The target is the ArnR1-like winged helix-turn-helix domain-containing protein from Nitrosopumilus ureiphilus.

Target sequence: MSKKGFYDIFEYLMKHESMYYNEILKYAQNNKIVDSRASITTMLNWMVSFGLLERHEITDVRPMRTKYNVSKKGQSALNKIKSVDL

Starting nanobody binder, numbered sequentially along the chain: QVQLQESGGGLVQAGGSLRLSCAASGRTSGLLAMGWFRQAPGKEREFVTAISWDSDYTNYADSVKGRFTISRDNAKNTAYLQMNSLKPEDTAVYYCAGLSITRRGGYRMDFYWGQGTQVTVSS

A model of the two together, with the target as the first chain:
């Protein structure tokens, strides 16, 4: 998977309070970050597993929708990386 | 450019314990987290646990909570997975995983994998 593309999606999510899966997919496709839905799903699952993102399932609509936000730990981790980068 | 070297694993009877180790080397300055995934025959690789490299954050899959404990030794760039009360359904190849963010012109996010370690739990 694209290493730069993973960061670009993470940073894009940092700029929004939350985003639905289809919005993230559209952003990635429009910017040619990844070439498949499966790649986006795998990347998001890894980011959730490592605690960078939180996943929320919206079950009161049909079909069910999933949205993501950058966790407080993900924000803190990125801020630490940027603060040592002089 | 991070290399992950795993050790530990093996065959153990149900109820037994094993400890896995994963040492990171190379360009580790951007390391944010380490953890384990596992893959049983005929199944997809699944998340087991992760630990933050610079905070007290940990995450465990529901199936291992209370039985597995992840820890780290930052001086050795090594994560440890203590697996207690092992069950036959824990049988899998366990893969150490690492996450880094680094800057070279722009920011990069990298996911790294170890070679895998077989864990077999007999009934």
């Amino acid at each position: 998977m694209s290493k730069k593309g993973f960061y670009d999606i993470f940073e894009y999510l940092m700029k929004h309070e939350s985003m639905y899966y289809n919005e993230i997919l559209k952003y990635a496709q429009n910017n040619k970050i990844v070439d498949s839905r499966a790649s986006i799903t795998t990347m998001l699952n890894w980011m959730v597993s490592f605690g960078l993102l939180e996943r929320h399932e919206i079950t009161d609509v049909r079909p069910m929708r999933t949205k993501y936000n950058v966790s407080k730990k993900g924000q803190s981790a990125l801020n630490k990386i940027k603060s040592v980068d002089l | 450019q991070v290399q992950l070297q795993e050790s530990g694993g093996g065959l153990v009877q149900a109820g037994g314990s094993l400890r896995l180790s994963c040492a990171a080397s190379g360009r580790t300055s951007g390391l944010l987290a380490m953890g384990w995934f596992r893959q049983a025959p005929g199944k997809e690789r699944e998340f087991v646990t992760a630990i933050s490299w610079d905070s007290d954050y940990t995450n465990y899959a529901d199936s291992v909570k209370g039985r597995f404990t992840i820890s780290r030794d930052n001086a050795k760039n090594t994560a440890y997975l203590q697996m207690n009360s092992l069950k036959p359904e824990d049988t899998a190849v366990y893969y150490c995983a690492g996450l880094s963010i680094t800057r070279r012109g722009g920011y990069r996010m990298d996911f790294y994998w170890g070679q895998g370690t077989q864990v077999t739990v007999s009934s």

All structures and binding outcomes here were computed rather than measured.

## Met109 to Tyr

Swapping the binder's Met109 for Tyr gave a large predicted loss. This CDR3 methionine had nestled among the target's Phe6, Tyr7, Phe10, Met47 and Leu52, with a backbone hydrogen bond to Lys3. The variant could not be placed reliably, perhaps because a rigid ring did not fit where a flexible chain had.

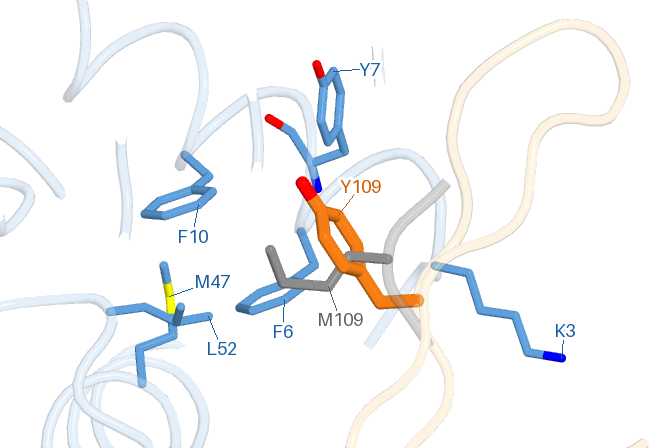
Met109 to Tyr, with the old side chain gray, the new one orange, and target residues including Phe6, Tyr7 and Phe10 blue. These views use one predicted model apiece and draw its polar contacts as dashes; a bond that most other predictions lack is treated as absent in the text.

## Asp110 to Leu

Changing Asp110 to Leu in CDR3 left predicted binding essentially unchanged. Aspartate had formed a salt bridge with the target's Lys3, whereas leucine found no lasting partner, and the binder's Phe111 lost touch with target Phe6. The bridge was apparently dispensable, but the starting design stayed in place.

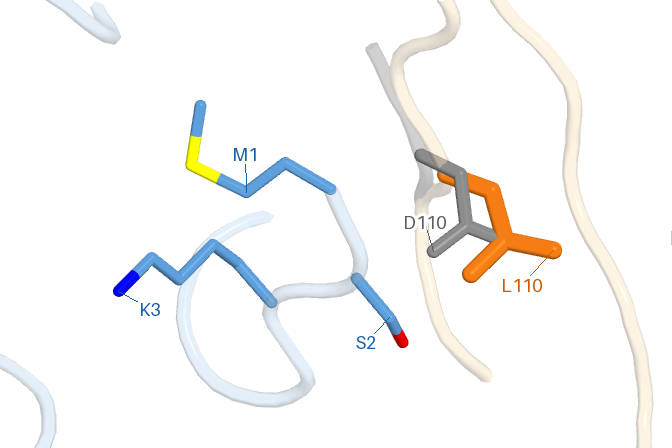
Asp110 to Leu, beside target Met1, Ser2 and Lys3.

## Asp56 to Glu

The CDR2 swap Asp56 to Glu was predicted to improve binding. Aspartate had made no steady contact, but glutamate, one carbon longer, reached the target's Lys73 to form a salt bridge. The binder's Ser52 and Trp53 also settled against that lysine, and Trp53 met target Ser76. This variant became the best design so far.

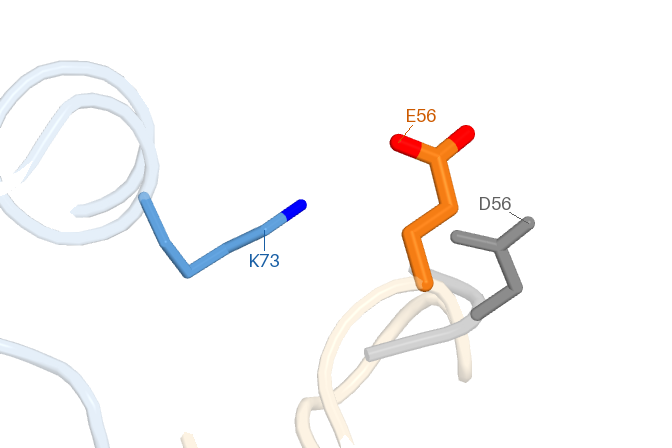
Asp56 to Glu, beside target Lys73.

## Ser29 to Phe

Ser29 to Phe in CDR1 made no appreciable predicted difference and was not kept. Serine had grazed the target's Lys80, while the ring lay against Leu86. The binder's Leu31 picked up target Ala77 and Lys80 as its Leu32 let go of Ala77 and Ile81, so gains and losses may have cancelled.

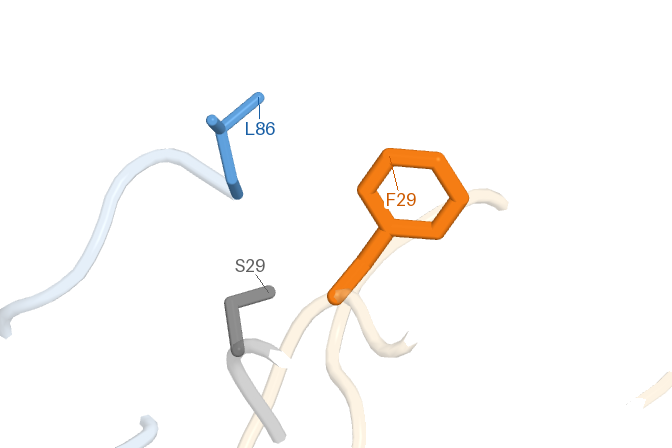
Ser29 to Phe, beside target Leu86.

## Asp54 to Gly

With Asp54 changed to Gly, the binder was predicted to bind more weakly. In the best design so far, this CDR2 aspartate formed a second salt bridge to the target's Lys73. Glycine only brushed Lys80, and neighboring Trp53 lost target Lys73, Ser76 and Ala77. The charge pair probably helped hold the loop in place.

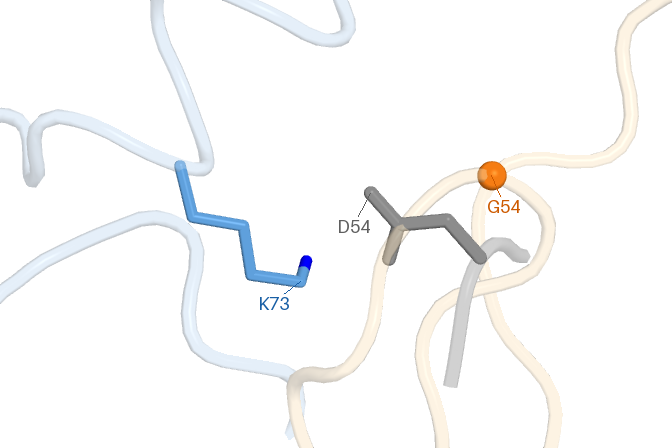
Asp54 to Gly, beside target Lys73.

## Tyr107 to Leu

A predicted loss followed the CDR3 swap Tyr107 to Leu. Tyrosine had rested on the target's Tyr7, Ile81 and Lys82, and leucine kept only the first two. The binder's Ile101 also left target Phe10, despite new contacts elsewhere in the loop. A broad ring may have covered this surface better than a short, branched chain.

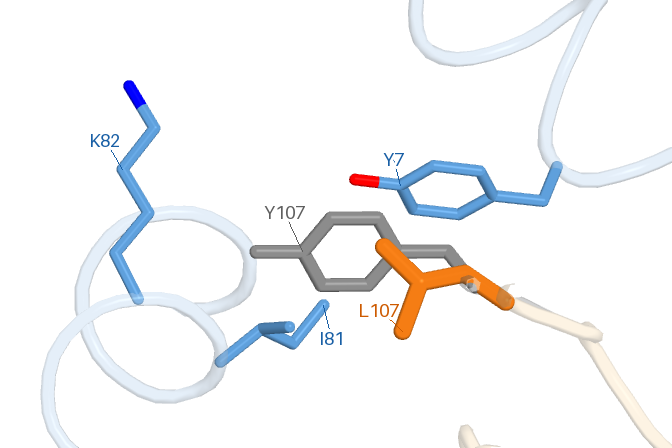
Tyr107 to Leu, beside target Tyr7, Ile81 and Lys82.

## Leu32 to Gly

Leu32 to Gly was predicted to impair binding severely. The CDR1 leucine had covered the target's Ala77 and Ile81, whereas glycine scarcely reached Ile81. In CDR2, Ser52 and Trp53 came away from target Lys73, although Asp54 gained a salt bridge to Lys80. Removing the side chain probably cost both hydrophobic contact and support for the neighboring loop.

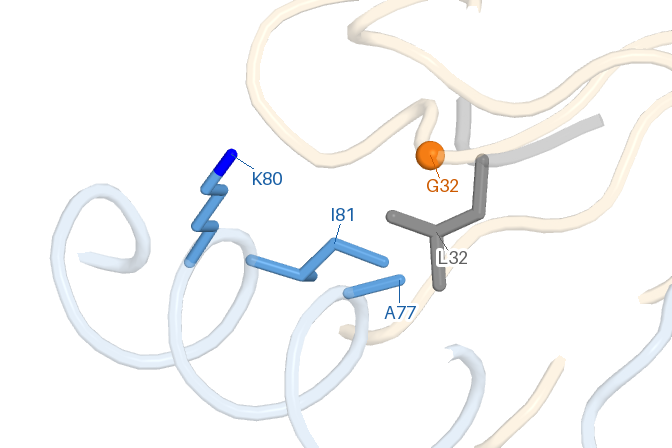
Leu32 to Gly, beside target Ala77, Lys80 and Ile81.

## Ala33 to Leu

Enlarging Ala33 to Leu in CDR1 brought a large predicted loss. Leucine kept alanine's contact with the target's Phe50 and added Leu52. However, the binder's Met109 lost that same Leu52, while its Ile101 and Ser52 lost target Phe10 and Lys73, respectively. The extra bulk seems to have crowded out its neighbors.

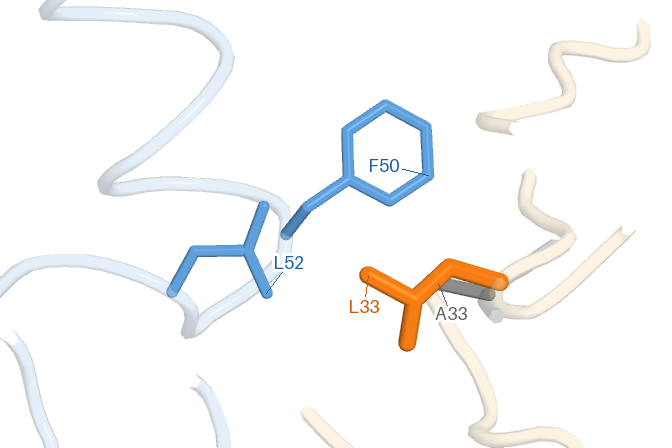
Ala33 to Leu, beside target Phe50 and Leu52.

## Phe111 to Tyr

The variant carrying Phe111 to Tyr in CDR3 was predicted to bind more weakly. Phenylalanine had touched the target's Phe6, Trp46 and Phe50. Tyrosine kept the first two, dropped Phe50 and gained a backbone hydrogen bond to Met1. The added hydroxyl may have been awkward on a rigid ring here, though the contacts did not establish a cause.

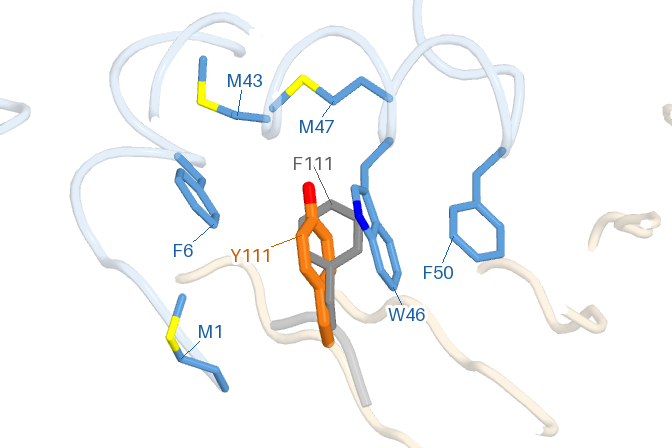
Phe111 to Tyr, beside target residues including Met1, Phe6, Trp46 and Phe50.

## Tyr57 to Leu

Replacing Tyr57 with Leu in CDR2 was predicted to impair binding greatly. Tyrosine had spanned the target's Phe50, Gly51 and Lys73 and hydrogen-bonded to the backbone of Val48. Leucine retained only Gly51, and the binder's Ser52 and Trp53 also lost target Lys73. The ring's reach probably supported this whole patch.

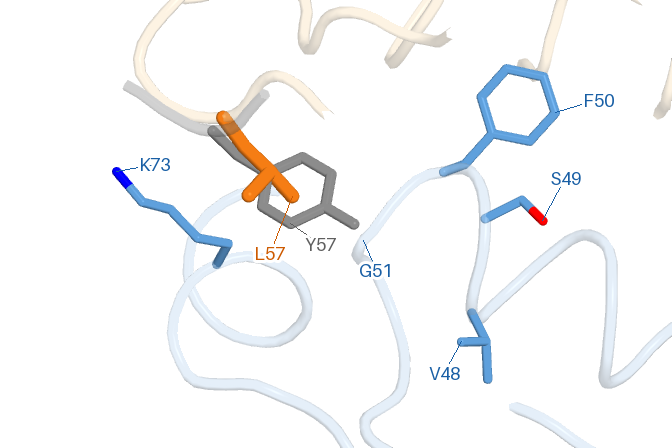
Tyr57 to Leu, beside target residues including Val48, Phe50, Gly51 and Lys73.

## Phe111 to Arg

Phe111 to Arg produced a predicted gain. Arginine kept the target's Phe6 and Trp46, and the binder's Leu99 newly touched Trp46. Like tyrosine, arginine gave up target Phe50, so that contact could not explain their opposite outcomes. Its flat guanidinium group on a flexible stalk may have suited the aromatic surface. It joined Glu56 in the best design so far.

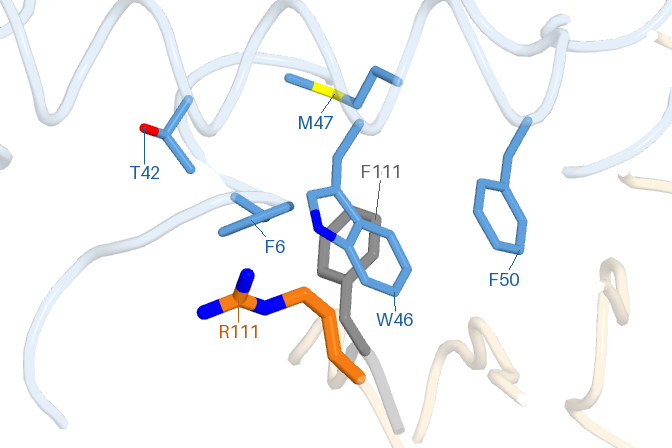
Phe111 to Arg, beside target residues including Phe6, Trp46 and Phe50.

## Ser52 to Lys

A large predicted loss came with Ser52 to Lys in CDR2. The small serine had sat against the target's Lys73, and the variant yielded no dependable binding arrangement. A long, positive side chain could have both crowded and repelled that lysine.

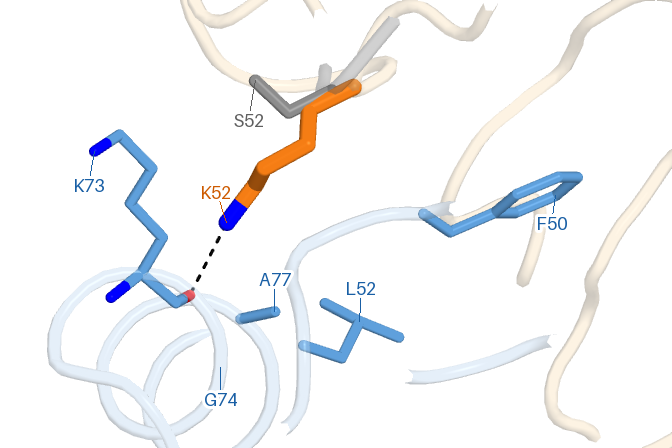
Ser52 to Lys, beside target residues including Leu52, Lys73 and Ala77.

## Ser29 to Phe, with Arg111 present

On this background, Ser29 to Phe was predicted to improve binding. Serine's backbone hydrogen bond to the target's Lys80 disappeared, and phenylalanine only skimmed Ile81. As before, the binder's Leu31 took over from Leu32 at target Ala77, and its Trp53 gained target Leu52. Any benefit was probably indirect, and the contacts did not show why the outcome differed this time. Phe29 was carried forward with Glu56 and Arg111.

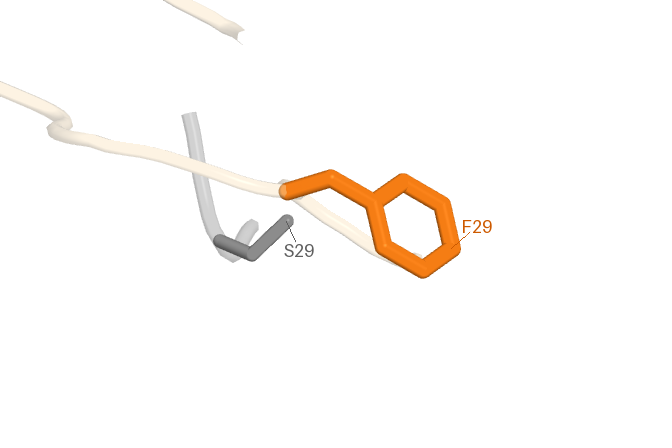
Ser29 to Phe, with the old binder laid onto the new pose and no target residue near enough to draw.

## Tyr57 to Glu

With Tyr57 swapped for Glu, the binder was predicted to bind far more weakly. Glutamate touched the target's Lys73 but gave up Phe50 and Gly51, and neighboring Glu56 lost its salt bridge. As with leucine, the missing ring probably mattered, and another negative charge near the lysine was no substitute.

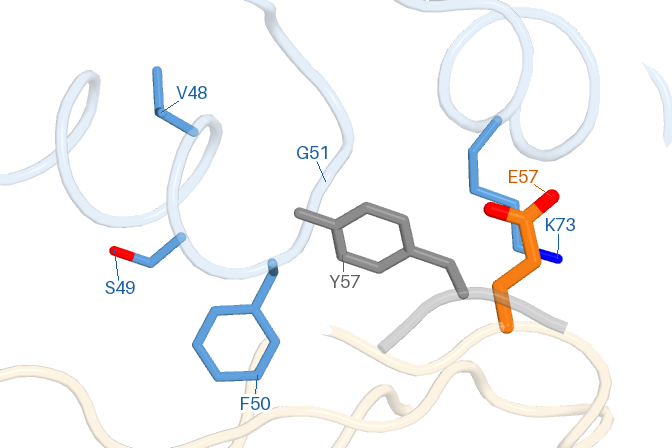
Tyr57 to Glu, beside target residues including Phe50, Gly51 and Lys73.

## Arg111 to Lys

Arg111 to Lys led to a large predicted loss. Lysine stayed on the target's Trp46 but lost Phe6, and contacts shifted farther away, with the binder's Asp54 losing its bridge to target Lys73. Positive charge alone was apparently insufficient, and arginine's broad, flat tip may have been what suited these rings.

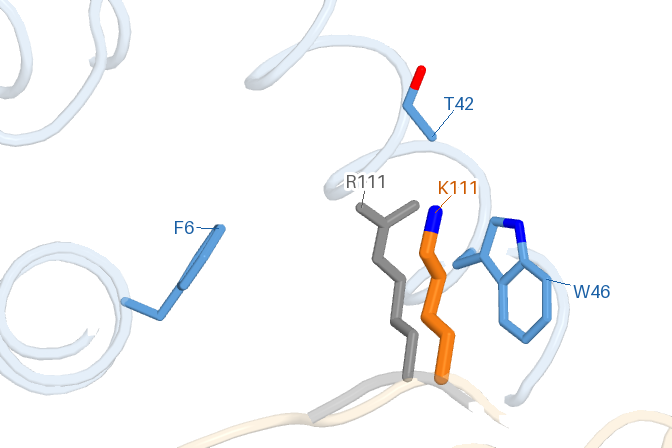
Arg111 to Lys, beside target Phe6, Thr42 and Trp46.

## Tyr107 to Leu, on the updated design

Tyr107 to Leu was again predicted to impair binding. This time leucine kept all of tyrosine's target partners, Tyr7, Ile81 and Lys82, so a missing partner could not explain the result. Both variants were consistent with a ring covering those residues more fully.

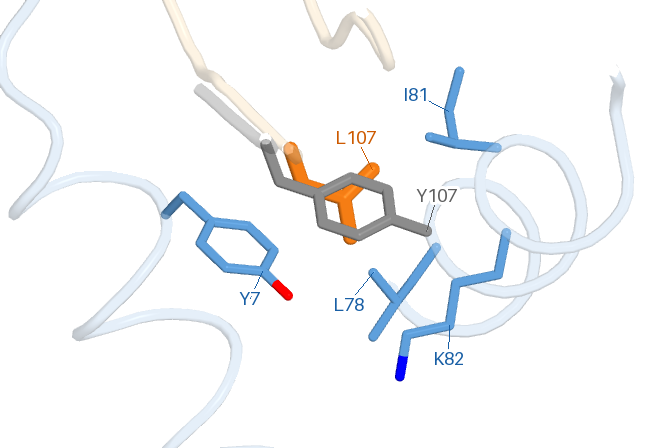
Tyr107 to Leu, beside target Tyr7, Leu78, Ile81 and Lys82.

## Leu99 to Gln

The CDR3 swap Leu99 to Gln was predicted to impair binding sharply. Leucine had lain against the target's Trp46 and Phe50, and no trustworthy complex emerged with glutamine. Burying a polar amide against these rings would probably have cost it hydrogen bonds to water without replacing them.

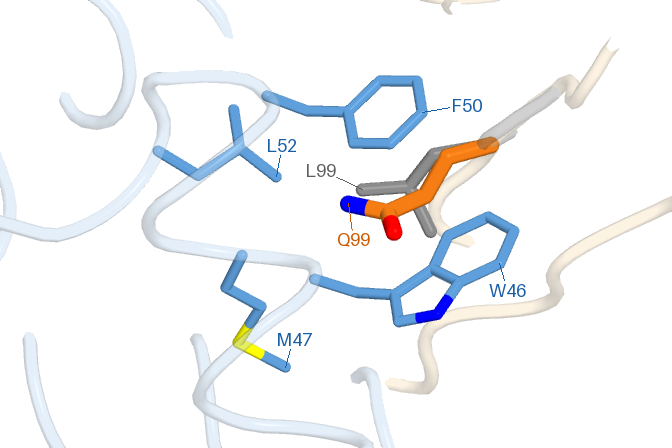
Leu99 to Gln, with the variant laid onto the earlier design's pose beside target residues including Trp46 and Phe50.

## Asp54 to Asn

After Asp54 was changed to Asn, the binder was predicted to bind much more weakly. Asparagine, similar in size but neutral, made no stable contact, and the binder shifted on the target. The salt bridges from both Asp54 and Glu56 to target Lys73 vanished. Together with the glycine variant, this suggested that the charge itself mattered.

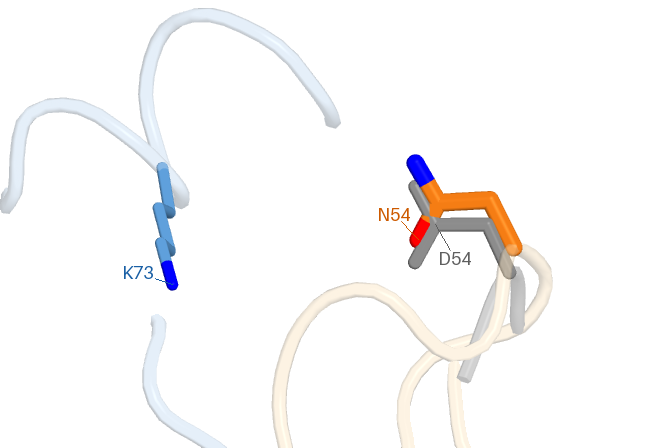
Asp54 to Asn, beside target Lys73.

## The resulting design

The best design overall combined Ser29 to Phe, Asp56 to Glu and Phe111 to Arg. It showed a large predicted gain over the start, with a confidently modelled interface.

Final sequence: QVQLQESGGGLVQAGGSLRLSCAASGRTFGLLAMGWFRQAPGKEREFVTAISWDSEYTNYADSVKGRFTISRDNAKNTAYLQMNSLKPEDTAVYYCAGLSITRRGGYRMDRYWGQGTQVTVSS

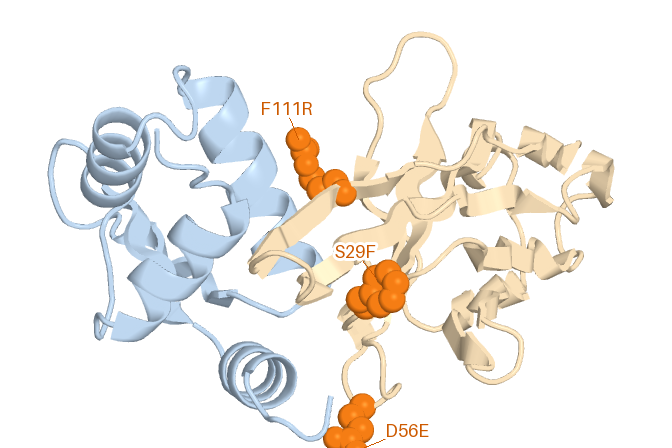
The whole final complex, with the target pale blue, the binder pale orange and the changed side chains as orange spheres.

## What this target wants from a binder

The predictions favored close hydrophobic cover of the target's aromatic residues. The binder's Met109 lay against Phe6, Tyr7 and Phe10, and its Leu99 against Trp46 and Phe50, supported by framework Phe37 and Trp113. Position 33 favored small alanine, 107 favored tyrosine over leucine, and 111 did best with arginine. In CDR1, Phe29 helped only on the later background.

Around the target's Lys73, the predictions favored acidic side chains at binder positions 54 and 56, with glutamate's reach at 56, a small residue at 52 and tyrosine at 57. The salt bridge to target Lys3 mattered little.

They disfavored added bulk at binder positions 33 and 109, lysine at 52 or 111, tyrosine at 111, a polar amide at 99, and removing the side chain at 32, the charge at 54 or the ring at 57.